# Side-chain chemistry of a minibinder against an ABC transporter substrate-binding protein

A binder at this site must cover exposed hydrophobic side chains while accommodating the acidic groups, basic groups and proline-rich loop beside them. The target is an ABC transporter substrate-binding protein from Alphaproteobacteria, and the binder is a helical protein of 67 residues. All structures and outcomes described here are computed from a structural model, so they are plausible but untested by experiment.

Target sequence: MRSRRAIIQSGMAAGATLAVPGLLLAAASPDAIKGAAGFIKAIAARAIDILQANSDKIEAREAQFRDLLSNGFDMPFIARFVLGKHWRKATPQQRADYQALFTEFILQSYSRRMGGYSGESFSVAGARAAGKKDVLVRTKIVRPGGPPIKADWRVRPKDGQYRIIDIMVEGVSMAVTQRSEFNAVVRRGGMQGLLQALRARTEKFGVAS

Starting binder sequence: MTLKEKYIKKLDEMSEKLKKQGKFFSSYEFKTLYKYVRRRIKEMKDEKEMEKFYEREVKKLEEILKQ

Predicted complex (target, then binder):
């Protein structure tokens, strides 16, 4: 412990970490905004590739979307945010079970509703600083024969990478909406009630949890 | 009451029905489609196109409510 602290201090001096104003400027900086927009474009391109390559292979599509969630989204952060004030009262085992079930719930609830690729086009309409750390990337999804769907992505720069922490479709936050629903379940049946509800939902879609 | 106002009222009534039902895990799908349809109705100028759009999309909203 003490030797790690001494090594860290030496590394800080050698790396000039405290002399990097970019840590304070990276949050909401022009570079972070540009980087977040590029990150969202790459995520969208990857999602389209998955849909095109696996249009009739639901298991392969789900496996690749699971990788996309793991690499592109801050699922631990989102899961904790969605649980809100109830996180503190959950035991370590309940938190672990919940985080695993939350990831499966998201994958199954939303990946199966995406269907196959139908020629949608995806464009970034703008990006701006949001709060102290985040970037809001505004996008439009244009479908053949219909007006655009508005989707905004909340992106958090973290450790030289970018992670999605919320999606707003037509102004509706996924994270906030899920938090309201989960709060209602916990109020009625506690954490055990929520875990039971999540298990039942994921087993209904044929996944052993 | 205009056709737009009639459709907006019906959509808002459906939204209130979802709130009262307390449907678990269906809220986000309904809310996003409801907001999209509502915005589109406000933007449309052609009543014949509006009627076709409303009838098609309201069926999807009703299916979500049945889940």
């Amino acid at each position: 412990m003490r030797s790690r602290r001494a090594i860290i201090q030496s590394g800080m001096a050698a790396g000039a970490t405290l002399a990097v104003p970019g840590l304070l400027l990276a949050a909401a900086s022009p570079d972070a905004i540009k980087g977040a927009a590029g990150f969202i474009k790459a995520i969208a391109a990857r999602a389209i590739d998955i849909l095109q390559a696996n249009s009739d292979k639901i298991e392969a599509r789900e496996a690749q979307f699971r990788d996309l969630l793991s690499n592109g989204f801050d699922m631990p952060f989102i899961a904790r945010f969605v649980l809100g004030k109830h996180w503190r009262k959950a035991t370590p085992q309940q938190r672990a079970d919940y985080q695993a079930l939350f990831t499966e719930f998201i994958l199954q609830s939303y990946s199966r509703r995406m269907g196959g690729y139908s020629g949608e086009s995806f464009s970034v309409a703008g990006a701006r600083a949001a709060g102290k750390k985040d970037v809001l990337v505004r996008t439009k999804i244009v479908r053949p024969g219909g007006p655009p769907i508005k989707a905004d992505w909340r992106v958090r720069p973290k450790d030289g990478q970018y992670r999605i922490i919320d999606i707003m479709v037509e102004g509706v936050s996924m994270a906030v909406t899920q938090r309201s629903e989960f709060n209602a379940v916990v109020r009625r049946g506690g954490m055990q009630g929520l875990l039971q509800a999540l298990r039942a939902r994921t087993e209904k879609f044929g996944v052993a949890s | 009451m205009t056709l737009k106002e009639k459709y907006i009222k019906k959509l808002d009534e459906m939204s209130e029905k979802l709130k009262k039902q307390g449907k678990f895990f269906s809220s986000y799908e309904f809310k996003t489609l409801y907001k999209y349809v509502r915005r589109r109705i406000k933007e449309m100028k052609d009543e014949k196109e509006m009627e076709k759009f409303y009838e098609r999309e309201v069926k999807k909203l009703e299916e979500i409510l049945k889940q």

The starting binder meets the target through its second helix and the preceding loop. Each candidate carries one or more swaps and is compared with the parent sequence, meaning the best design up to that point. Swaps always refer to binder positions.

## 1. S27H + Y28H

Binder Ser27 rests against target Glu181 and hydrogen-bonds to it through the main chain. Binder Tyr28 sits among target Tyr110, Val169, Val172, Ser173, Met174 and Thr177, hydrogen-bonding to the backbone of both valines.

The candidate ranks about level with the parent sequence, which is kept. His27 preserves the serine's contacts, while His28 retains only Met174 and Thr177 and adds a backbone hydrogen bond to Glu181. That bond may offset some of the lost packing.

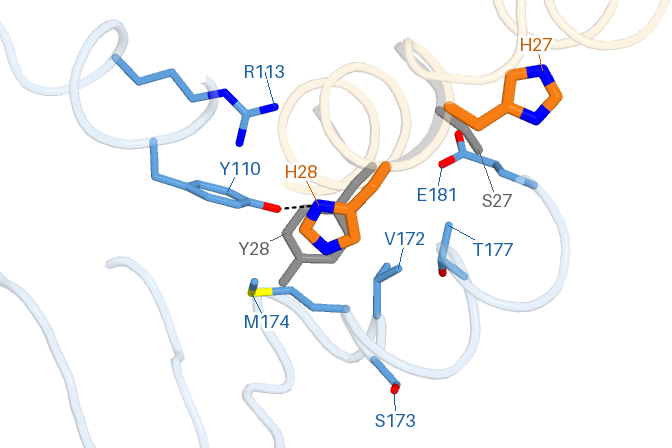
S27H + Y28H near target Tyr110, Met174, Thr177 and Glu181, with old side chains in gray, new ones in orange and target residues in blue. Here and below, any dashes link polar atoms that lie close in one sampled model; the text counts only contacts that most of the models share.

## 2. F24W + K31G

In the binder's loop, Phe24 touches target Val185, while Lys31 on the second helix lies against target Val172.

This pair comes out behind in the prediction and is dropped. The model cannot place the candidate reliably. A bulky indole could crowd the loop, or glycine could loosen the helix, but the two effects cannot be separated.

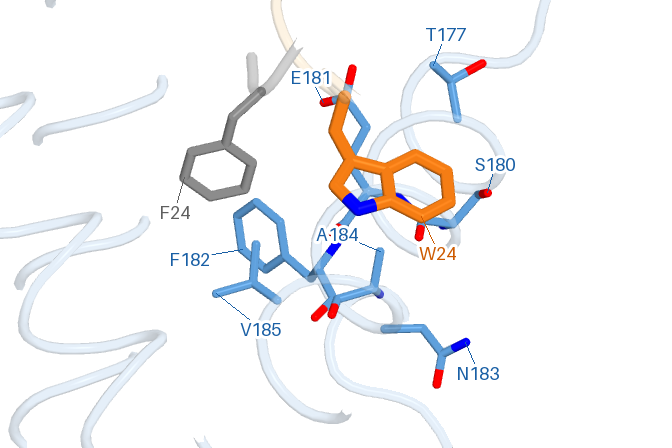
F24W overlaid on the parent's pose, near target Glu181, Phe182 and Val185.

## 3. Y28N

Asparagine replaces binder Tyr28, whose ring occupies the pocket lined by target Tyr110, Val169, Val172 and Met174.

The candidate ranks worse, so tyrosine stays. No dependable binding geometry emerges, but a short, polar amide is probably a poor substitute for a ring in these largely nonpolar surroundings.

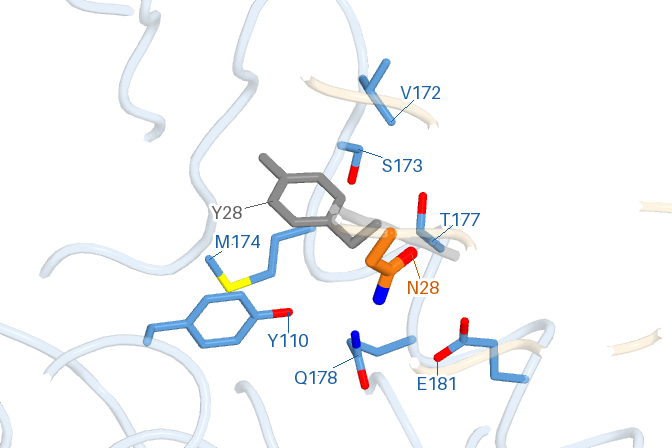
Y28N overlaid on the parent's pose, near target Tyr110, Val172 and Met174.

## 4. Y28F

This swap removes only the hydroxyl of binder Tyr28, the residue that hydrogen-bonds to the backbone of target Val169 and Val172.

Predicted to bind more tightly, the candidate becomes the parent sequence. Phe28 gives up those bonds but keeps all the packing, and binder Phe25 gains contact with target Val185. The hydrogen bonds may not have repaid the cost of stripping water from the hydroxyl.

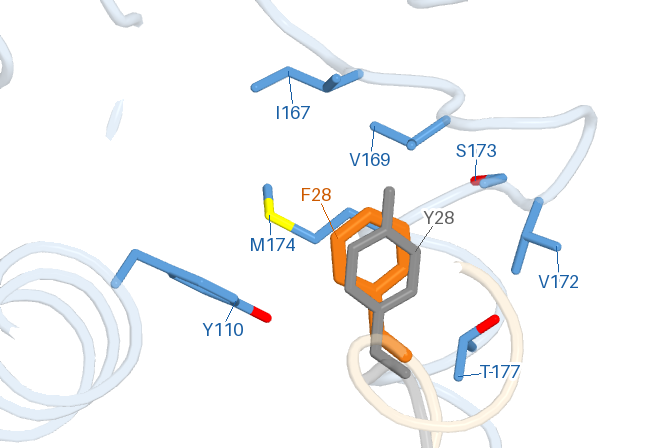
Y28F among target Tyr110, Ile167, Val169, Val172 and Met174.

## 5. K31V + R39F

Binder Lys31 leans on target Val172. Binder Arg39 forms a salt bridge with target Glu170 and a hydrogen bond to the Pro148 backbone, close to the positive charge of target Lys150.

The candidate falls far behind in the prediction and is discarded. Its placement on the target is uncertain. Phenylalanine cannot supply arginine's polar bonds, and β-branched valine is a weak helix former, so either swap could contribute.

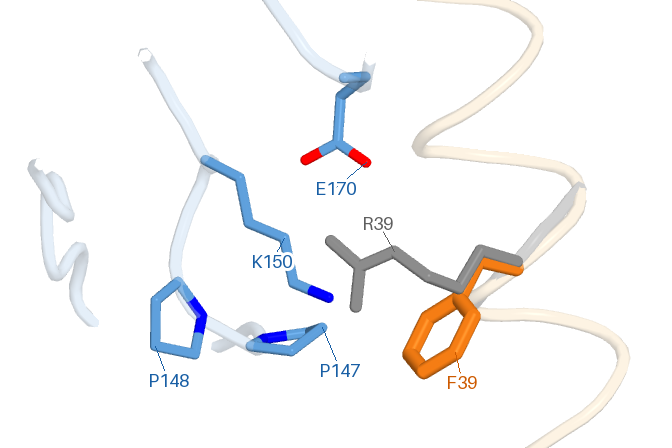
R39F overlaid on the parent's pose, near target Pro148, Lys150 and Glu170.

## 6. S27G + R39N

Glycine removes the side chain of binder Ser27, which in this parent touches and hydrogen-bonds to target Glu181. Asparagine shortens and neutralizes binder Arg39, next to target Pro148, Lys150 and Glu170.

This candidate ranks better, and both swaps are carried forward. Gly27 keeps the backbone bond to Glu181, although binder Phe25 and Ser26 lose theirs. Asn39 hydrogen-bonds to Glu170, and binder Arg40 takes over the bond to Pro148, itself coming near Lys150. Relief of crowding between adjacent arginines is one possible explanation, but neither swap is tested alone.

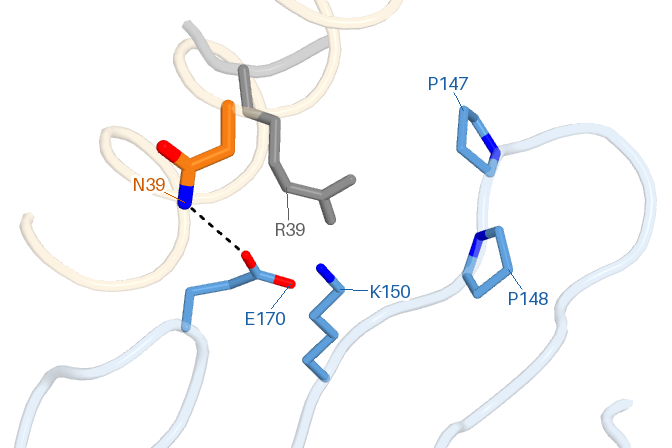
R39N beside target Pro147, Pro148, Lys150 and Glu170.

## 7. R40M + R56E

Binder Arg40 now lies on target Pro147, bonds to the Pro148 backbone and pairs with Glu170. From the binder's third helix, Arg56 hydrogen-bonds to the backbone of target Gly145.

Weaker binding is predicted, and the parent sequence stands. Met40 keeps only the Pro147 contact, Glu56 finds no lasting partner, and binder Asn39 loses its bond to Glu170. The loss of polar anchors at both positions is the likely cost.

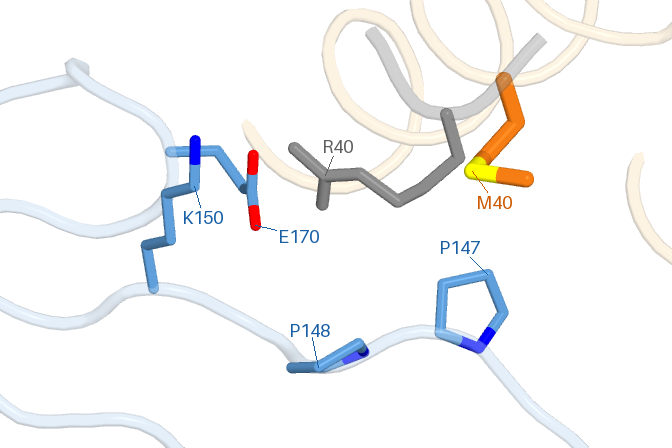
R40M near target Pro147, Pro148 and Glu170.

## 8. E29Q + R40K

Glutamine neutralizes binder Glu29, the salt-bridge partner of target Arg113. Lysine replaces binder Arg40 at target Pro147, Pro148 and Glu170.

Although both swaps are conservative, the candidate ranks far worse and is set aside. Gln29 still hydrogen-bonds to Arg113, and Lys40 still reaches both prolines. However, both salt bridges disappear, as does the bond from binder Asn39 to Glu170. This suggests that charge pairing matters, without showing which pair matters more.

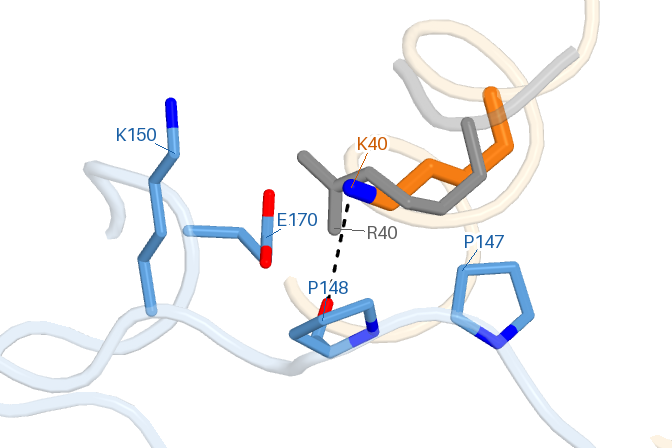
R40K alongside target Pro147, Pro148, Lys150 and Glu170.

## 9. E43Q

Binder Glu43 only grazes target Lys150, and glutamine keeps its shape without its charge.

The swap comes out behind in the prediction and is not retained. Gln43 has no persistent target contact, and binder Asn39 and Arg40 both lose their bonds to target Glu170. Glu43 may act indirectly, balancing the neighboring positive charges of Arg40 and Lys150 so that the arginine can stay in place.

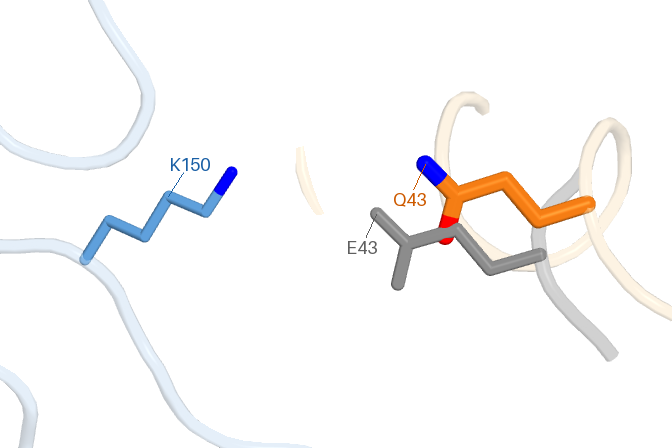
E43Q with target Lys150.

## 10. F24E + T32V

Binder Phe24 contacts target Val185 and Ala197 and makes a backbone hydrogen bond to Arg201. Binder Thr32 sits against target Val169 and Val172.

The ranking is essentially unchanged, and neither swap is adopted. Glu24 still touches Val185 and forms a salt bridge with target Arg188, while Val32 keeps threonine's contacts. Binder Phe25 adds packing with target Val185 and Leu194. Gains and losses appear to cancel, suggesting that position 24 need not be aromatic.

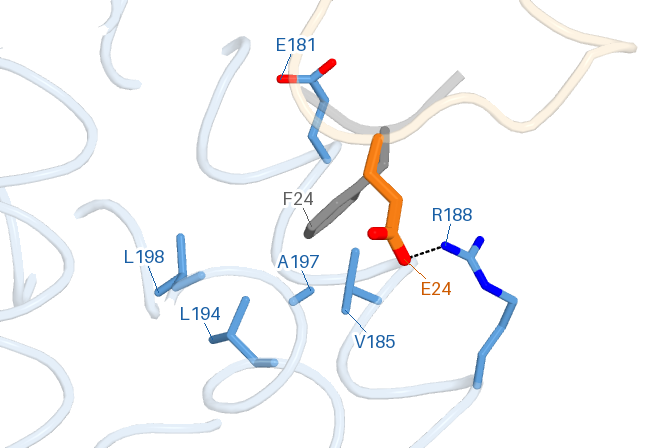
F24E near target Val185, Arg188, Leu194 and Ala197.

## 11. E29K + Y36F

Lysine reverses the charge of binder Glu29, opposite target Arg113. Binder Tyr36, which loses its hydroxyl, lies against target Pro147, Ile149 and Glu170 and hydrogen-bonds to Arg143 and the Pro147 backbone.

The candidate is predicted to bind far more weakly and is dropped. The model settles on no reliable arrangement. Repulsion from Arg113 is a plausible cause, and the separate effect of removing the hydroxyl remains unknown.

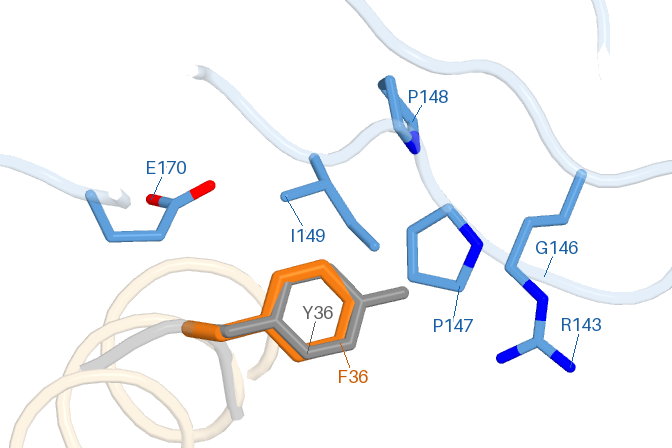
Y36F among target Arg143, Pro147, Ile149 and Glu170.

## 12. E43Y

A large, neutral aromatic side chain replaces binder Glu43, which makes only glancing contact with target Lys150.

This candidate ranks far worse, leaving the parent sequence in place. Tyr43 makes no stable target contact, and the bonds from binder Asn39 and Arg40 to target Glu170 vanish again. This supports an indirect role for the acid, although the contacts do not explain why tyrosine costs more than glutamine.

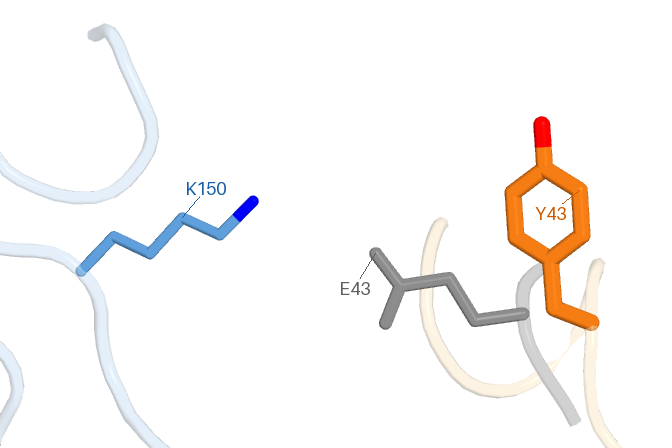
E43Y with target Lys150.

## 13. E29K + E43L

Two binder acids are replaced together: Glu29, paired with target Arg113, and Glu43, at the fringe of target Lys150.

The prediction puts the candidate far behind, and it is discarded. Lys29 loses Arg113 and lies near another positive charge, target Arg201. Leu43 has no lasting target partner, and binder Asn39 releases target Glu170. Both swaps make the binder more positive near basic target residues, which is probably unfavorable.

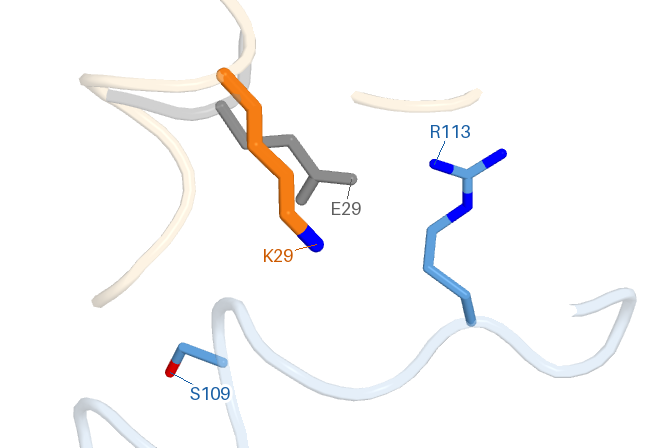
E29K near target Ser109 and Arg113.

## 14. L18F + F24P

Leu18, in the binder's first helix, has no regular contact with the target. Binder Phe24 touches target Val185 and Ala197, with a backbone bond to Arg201.

The pair comes out ahead in the prediction and enters the parent sequence. Phe18 also stays off the target, Pro24 only brushes target Glu181, Phe182 and Val185, and binder Phe28 loses contact with target Thr177. These contacts do not account for the gain. Proline might stiffen the loop, or Phe18 might improve the binder's internal packing.

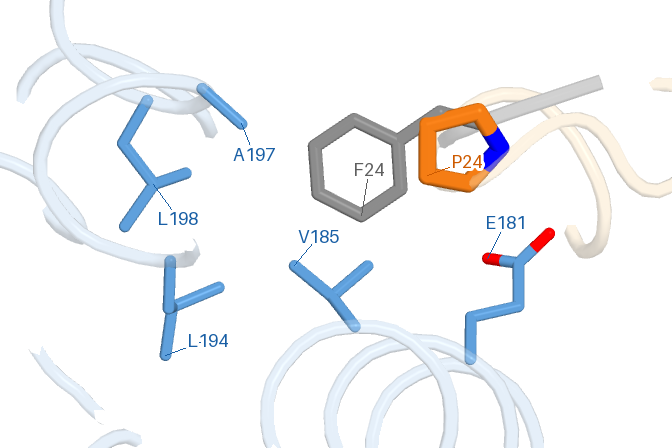
F24P near target Glu181, Val185 and Ala197.

## 15. F25R + R56Y

Binder Phe25 nestles among target Phe105, Phe182, Ala197, Leu198 and Arg201. Binder Arg56 bonds to the backbone of target Gly145.

Much weaker binding is predicted, so neither swap is kept. Arg25 contacts only the similarly charged Arg201, and Tyr56 forms no lasting contact. Vacating the hydrophobic pocket is a likely cause, though the lost Gly145 bond may contribute.

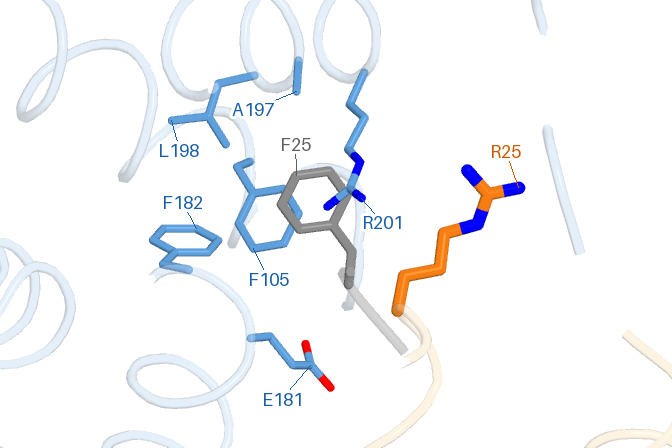
F25R among target Phe105, Phe182, Leu198 and Arg201.

## 16. K10R

Arginine replaces Lys10, a residue of the binder's first helix with no sustained target contact.

The candidate ties approximately with the parent sequence, which is retained. Arg10 does not engage the target either, consistent with little effect from a swap that preserves charge away from the interface.

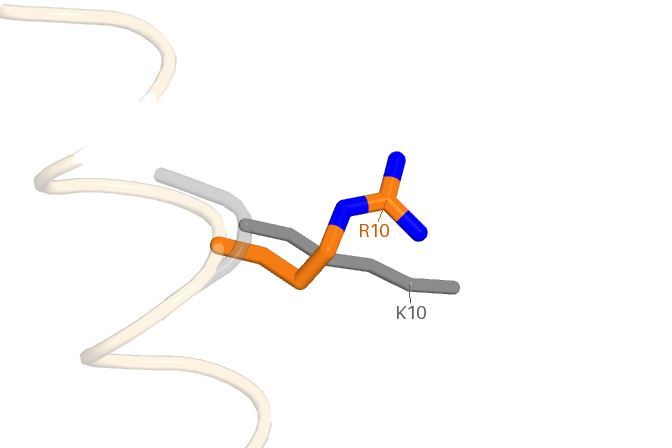
K10R, with no target residue near enough to be drawn.

## The final design

The best design overall is candidate 14: MTLKEKYIKKLDEMSEKFKKQGKPFSGFEFKTLYKYVRNRIKEMKDEKEMEKFYEREVKKLEEILKQ

It carries L18F + F24P + S27G + Y28F + R39N and ranks far better than the starting binder, with a confidently predicted interface.

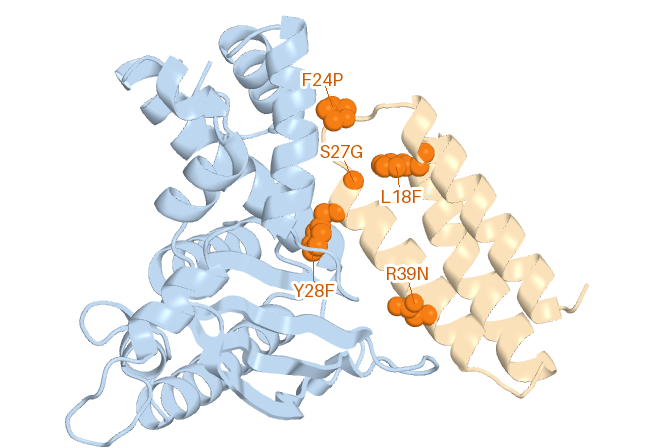
The final complex, with the target in pale blue, the binder in pale orange and side chains that differ from the start as orange spheres.

## What this target wants from a binder

The predictions favor two nonpolar aromatic anchors. Binder Phe25 occupies the pocket formed by target Phe105, Phe182 and Leu198, and binder Phe28 sits among target Tyr110, Val169, Val172 and Met174, where it ranks above tyrosine. Binder Lys31, Thr32 and Lys35 cover target Val172, while binder Tyr36 both packs and hydrogen-bonds at the target's Pro147 loop.

Around these anchors, the favored design matches charges. Binder Glu29 pairs with target Arg113, and binder Asn39 and Arg40 hold target Glu170. An acid at binder position 43 appears to support that network despite scarcely meeting the target. Phe18 with Pro24, and Gly27 with Asn39, are supported only as pairs.

The predictions argue against a small amide at position 28 and against neutralizing position 43. With less certainty, because the swaps come in pairs, they also disfavor arginine at position 25, a neutral or positive residue at position 29, and replacement of Arg40.